Client: The target is a DUF2190 family protein from Vibrionaceae, or possibly one domain of it: MRLLATNENLTLTAPSGGVQYGVPLKMGVVLVIPAMTVAEGQPFTGEVQGVFVGFPLKDGDTPNYAGEYAYFDSAASEFTLTKLTAPDDKPVGAFITEHETQALYVPGIL

My starting design is an antibody Fv: VH: QVQLVQSGAEVKKPGASVKVSCKASGYNFIDDLINWMRQAPGQGLEWMGWILPYFDLVTYADKFQGRVTFTLDTSISTAYMELSRLRSDDTAVYYCARLEYETRTWALDYWGQGTLVTVSS VL: DVVMTQSPLSLPVTLGQPASISCRSSQSLLHASGKNLLHWYLQKPGQSPQLLIYLASNRASGVPDRFSGSGSGTDFTLKISRVEAEDVGVYYCMQAIQLPYTFGQGTKLEIK

How does it sit on the target?

Consultant: All structures and outcomes here are computed rather than measured, with each effect inferred from how a model rates the interface. Numbering runs sequentially along each chain.

The VH loops gather around the target's Tyr69, a strand residue. VH Leu52, Tyr54, Phe55 and Tyr101 lie against it, and the backbones of VH Ile30 and Tyr54 hydrogen-bond to it. VH Asp31 and Arg104 form salt bridges with the target's Lys83 and Asp61, respectively. VH Trp106 joins VL His31 and Ala96 along the target loop carrying Asn64.

Client: What does VH F55N, in CDR-H2, do?

Consultant: It is predicted to impair binding severely. The phenylalanine covers a largely nonpolar target patch made of Tyr69, Pro91, Val92, Gly93, Pro107 and Leu110. With asparagine, the model cannot place the Fv reliably, probably because a small amide is a poor cover for that surface.

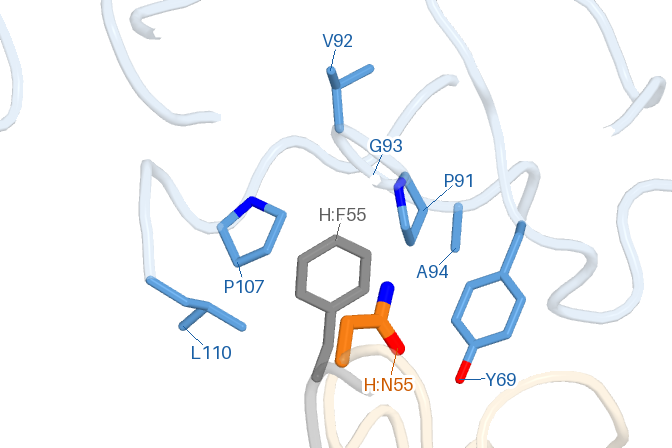
VH F55N laid onto the earlier pose, with the old side chain gray, the new one orange and target residues including Tyr69, Pro91 and Pro107 blue. Dashes in these pictures mark polar contacts in a single prediction; the text follows the consensus of the predictions, so the two can differ.

Client: And VH W106I, in CDR-H3?

Consultant: That design scores far below the start. The tryptophan rests against the target's Pro63, Asn64 and Glu68 and hydrogen-bonds to that glutamate. Isoleucine has neither a broad ring nor a side-chain donor, which may be why no dependable binding arrangement emerges.

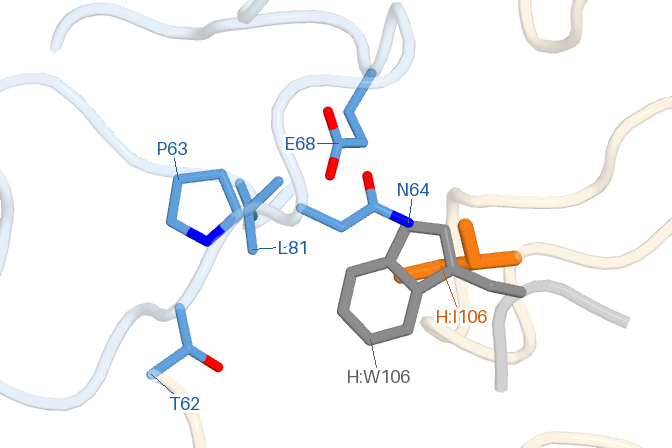
VH W106I beside the target's Pro63, Asn64 and Glu68.

Client: How about VL L37T, in CDR-L1?

Consultant: By the model, it is much less likely to bind. The leucine only grazes the target's Asn64, yet with threonine the Fv's placement becomes uncertain. So slight a contact does not explain the loss, though leucine might support the neighbouring binder loops.

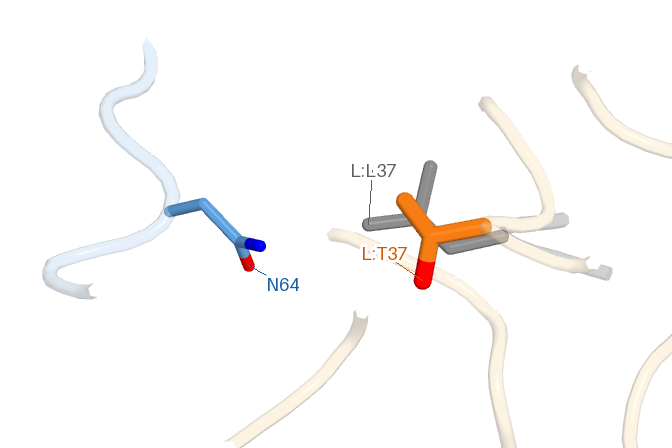
VL L37T near the target's Asn64.

Client: What happens with VH R104P, in CDR-H3?

Consultant: It is expected to be a weaker binder. Besides pairing with the target's Asp61, arginine leans on its Leu81 and hydrogen-bonds to its Thr82. Proline makes no lasting contact, and a new hydrogen bond from VL His31 to the target's Asn64 apparently does not compensate.

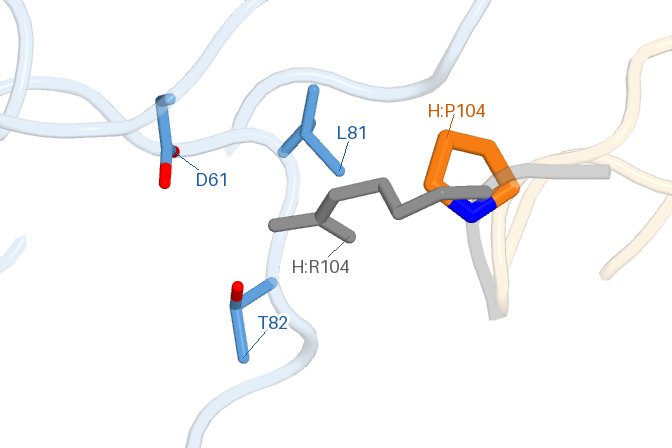
VH R104P with the target's Asp61, Leu81 and Thr82.

Client: Back in CDR-H2, how does VH F55K fare?

Consultant: It scores far below the start. The ring that covers the target's Pro91, Val92 and Pro107 is gone, and the model finds no convincing way to dock the Fv. Lysine's charge is probably costly to bury in this nonpolar patch.

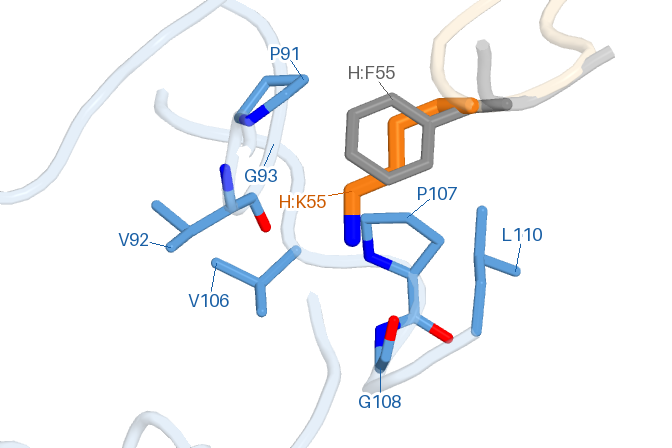
VH F55K laid onto the earlier pose, near the target's Pro91, Val92, Pro107 and Leu110.

Client: And VH L57V, in the same loop?

Consultant: This replacement is predicted to impair binding greatly. Leucine lies against Tyr105 on a target strand, whereas the valine design has no trustworthy pose. Both side chains are hydrophobic, so valine's shorter reach or its branching near the backbone may be responsible.

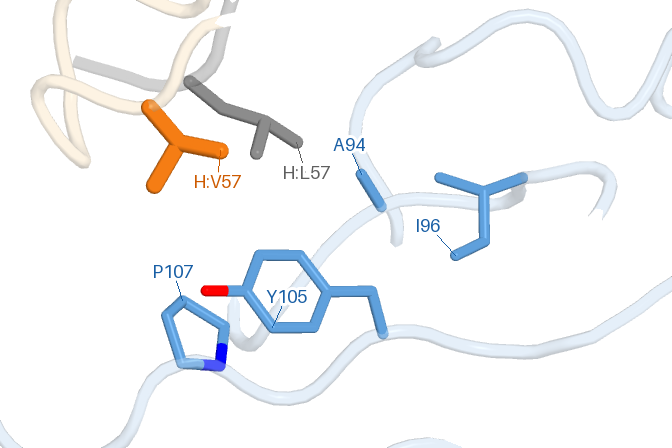
VH L57V beside the target's Ile96, Tyr105 and Pro107.

Client: What about VL A32Y, in CDR-L1?

Consultant: A much weaker binder is expected, so the start remains the running best. Alanine just brushes the target's Thr62, and with tyrosine the model loses confidence in the complex. There may be too little room for a large ring beside this target loop.

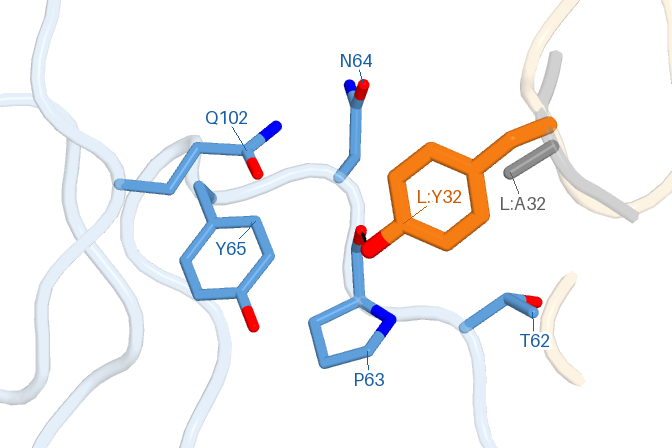
VL A32Y alongside the target's Thr62, Pro63, Asn64 and Tyr65.

Client: What does VL A96S do, in CDR-L3?

Consultant: It is predicted to improve binding and becomes the running best. Both residues hydrogen-bond to the target's Asn64 through their backbone. Elsewhere, VH Arg104 loses its salt bridge to the target's Asp61, and VH Trp106 no longer presses against the target's Glu68. A hydroxyl may suit the polar surroundings, but the contacts do not explain the gain.

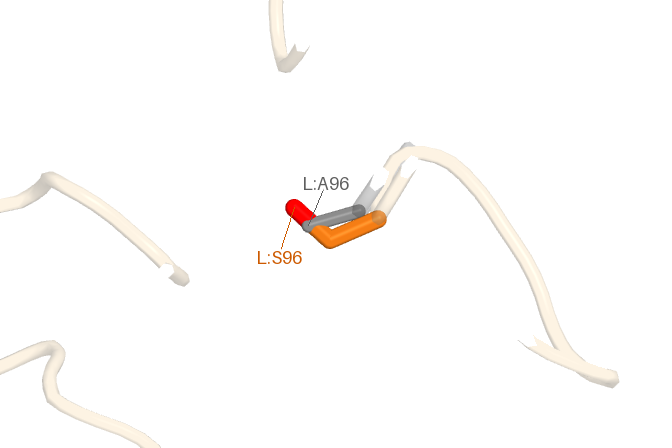
VL A96S, with no target residue close enough to be drawn.

Client: With that serine carried forward, how does VH W50Y in CDR-H2 compare?

Consultant: It scores about level with the running best and is not kept. Tryptophan touches the target's Gly67, while tyrosine touches the adjacent Ala66, and VH Trp106 settles back against the target's Glu68. Either ring seems adequate beside these small residues.

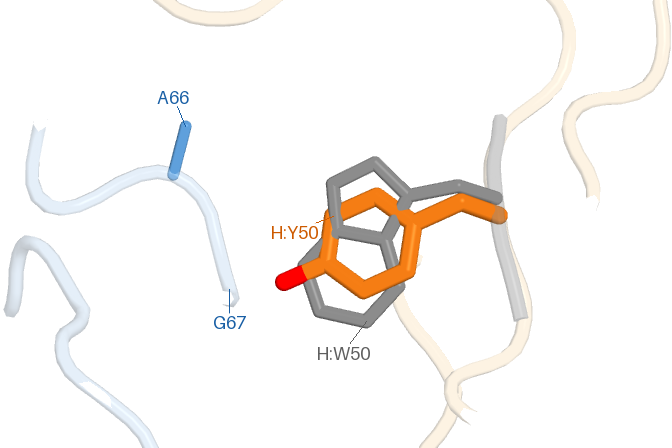
VH W50Y next to the target's Ala66 and Gly67.

Client: And VL H31R, in CDR-L1?

Consultant: The model makes that design far less likely to bind. Histidine nestles against the target's Thr62 and Asn64 and hydrogen-bonds to the backbone of its Pro63. Arginine leaves the docking unresolved, perhaps because a long, charged chain cannot reproduce that compact fit.

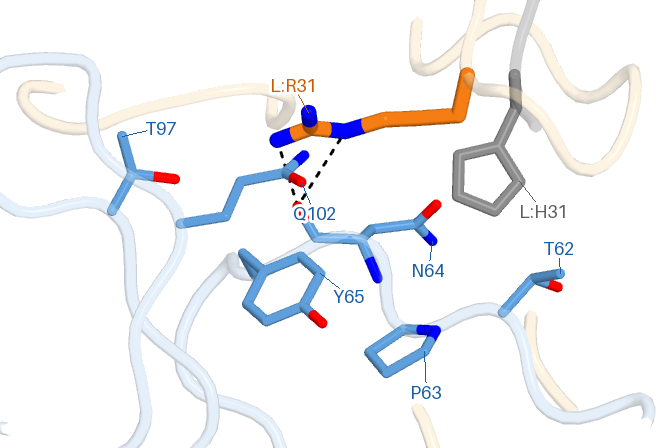
VL H31R by the target's Thr62, Pro63 and Asn64.

Client: What comes of VH Y101L, in CDR-H3?

Consultant: It scores above the running best and takes its place. Tyrosine contacts the target's Glu68 and hydrogen-bonds to the backbone of its Tyr69. Leucine gives up that bond but lies against both residues, suggesting that nonpolar fit matters more here. Meanwhile, VH Trp106 trades packing against the target's Pro63 for its Glu68, and VH Leu33 eases away from the target's Gly67.

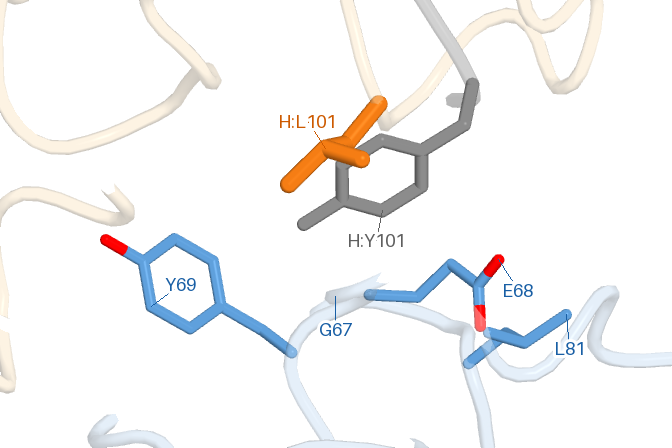
VH Y101L with the target's Glu68, Tyr69 and Leu81.

Client: Building on VL Ser96 and VH Leu101, what about VH L33T, in CDR-H1?

Consultant: It is predicted to impair binding. Leucine skims the target's Ala66 and Gly67, and threonine skims only the alanine. That small difference explains little, although leucine's nonpolar bulk may help shape the binding surface.

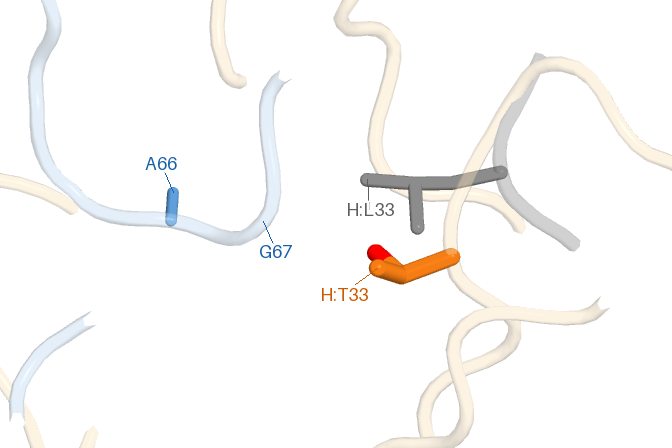
VH L33T near the target's Ala66 and Gly67.

Client: And VH L33D at the same position?

Consultant: This design scores far below the running best. Aspartate also keeps only a faint contact with the target's Ala66, but now VH Trp50 loses its hydrogen bond and packing there, and VH Leu101 comes off the target's Tyr69. VL Leu37 does gain contact with the target's Asn64. A charge in place of leucine plausibly unsettles its neighbours.

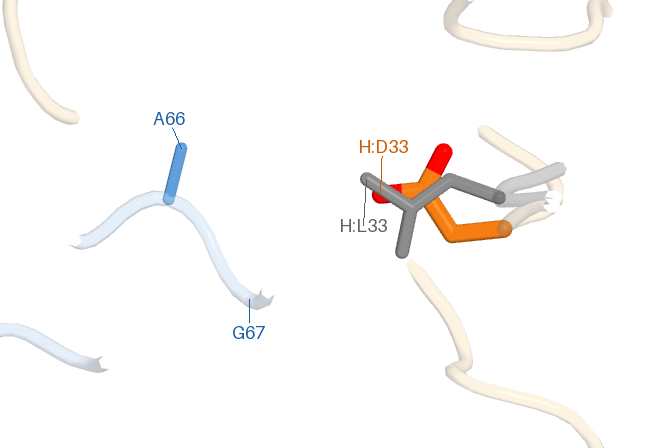
VH L33D beside the target's Ala66 and Gly67.

Client: How does VH W106S, in CDR-H3, turn out?

Consultant: It is expected to be a far weaker binder. Serine keeps none of tryptophan's hold on the target's Asn64 and Glu68. The salt bridge from VH Asp31 to the target's Lys83 also goes, as do the hydrogen bonds from VH Trp50 and Tyr54. VH Asp31 and Phe55 pick up contacts with the target's Tyr69 and Tyr105, respectively. Together with the isoleucine result, this suggests that the large ring steadies the wider interface.

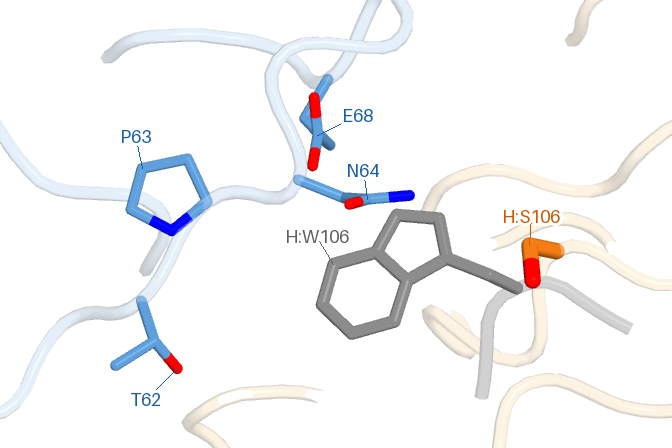
VH W106S with the target's Pro63, Asn64 and Glu68.

Client: What about VH W50T, in CDR-H2?

Consultant: Predicted binding is essentially unchanged, and the running best stands. Tryptophan here touches the target's Ala66 and Gly67 and hydrogen-bonds to the alanine's backbone, while threonine has no persistent contact. VL His31 loses contact with the target's Asn64, but VL Leu99 now meets the target's Ala66, which may offset the losses.

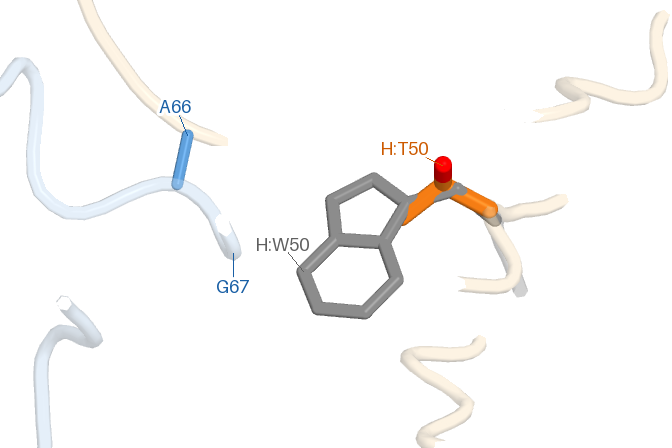
VH W50T near the target's Ala66 and Gly67.

Client: And VH W50Q?

Consultant: By the model it is more likely to bind, making it the new running best. Glutamine sheds the ring's packing but retains the hydrogen bond to the target's Ala66 backbone. VL Leu99 gains contact with that alanine and VH Tyr54 with the target's Lys90, though VH Trp106 loses its hydrogen bond to the target's Glu68. Glutamine may combine the bond that tryptophan offers with the room that threonine leaves.

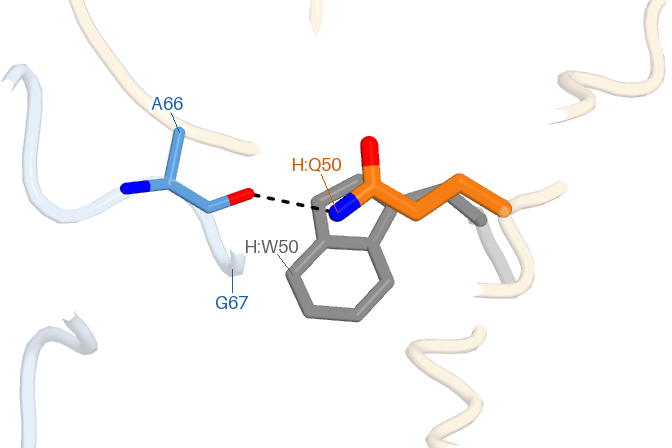
VH W50Q next to the target's Ala66 and Gly67.

Client: With that glutamine in place, what does VH L101H in CDR-H3 do?

Consultant: It is predicted to impair binding sharply. Histidine keeps leucine's contacts with the target's Glu68 and Tyr69 and adds hydrogen bonds to the target backbone at Tyr69 and Leu81. VH Asp31 and Leu52 also gain contacts, and VH Trp106 swaps packing for a hydrogen bond at the target's Glu68. These changes do not account for the drop, but burying a polar ring may cost more than its bonds return.

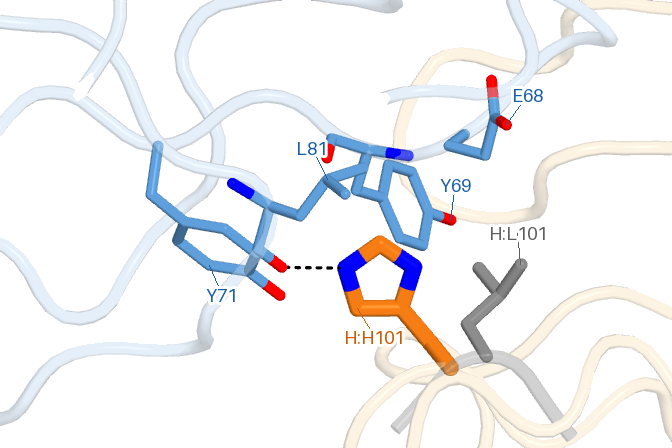
VH L101H among the target's Glu68, Tyr69, Tyr71 and Leu81.

Client: Which design ranks highest overall?

Consultant: The one combining VL A96S, VH Y101L and VH W50Q. It scores far above the start, and its interface is predicted with confidence: VH: QVQLVQSGAEVKKPGASVKVSCKASGYNFIDDLINWMRQAPGQGLEWMGQILPYFDLVTYADKFQGRVTFTLDTSISTAYMELSRLRSDDTAVYYCARLELETRTWALDYWGQGTLVTVSS VL: DVVMTQSPLSLPVTLGQPASISCRSSQSLLHASGKNLLHWYLQKPGQSPQLLIYLASNRASGVPDRFSGSGSGTDFTLKISRVEAEDVGVYYCMQSIQLPYTFGQGTKLEIK

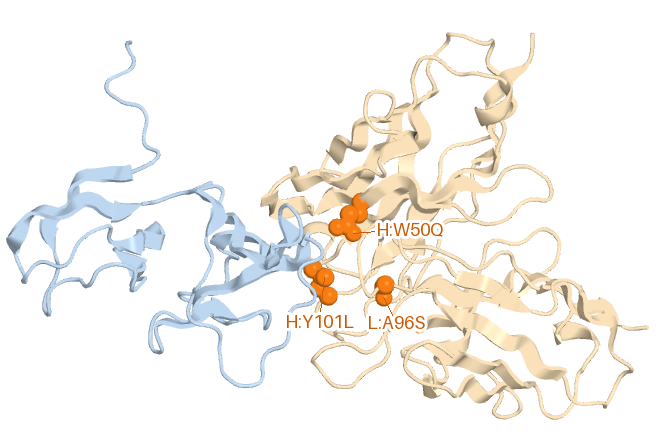
The whole final complex, with the target pale blue, the binder pale orange and the side chains that differ from the start as orange spheres.

Client: So what does this target want from a binder?

Consultant: The predictions favor nonpolar cover over the target's Tyr69 and the neighbouring patch around its Pro91, Tyr105 and Pro107. That means an aromatic ring at VH Phe55 and leucines at VH 57 and 101, alongside VH Leu52 and Tyr54. Along the target's Thr62 to Glu68, they favor the broad ring of VH Trp106, the compact VL His31, a small residue at VL 32 and serine at VL 96. VH 50 tolerates several side chains, with hydrogen-bonding glutamine ranking highest. VH Arg104 and Asp31 supply polar contacts to the target's Thr82 and Lys83.

The predictions argue against polar or charged replacements at VH 55 and 33, smaller side chains at VH 57, VH 106 and VL 37, added bulk at VL 31 and 32, proline at VH 104 and histidine at VH 101. Even residues that scarcely reach the target can matter, and beside the target's Tyr69 the model prefers a nonpolar fit to extra hydrogen bonds.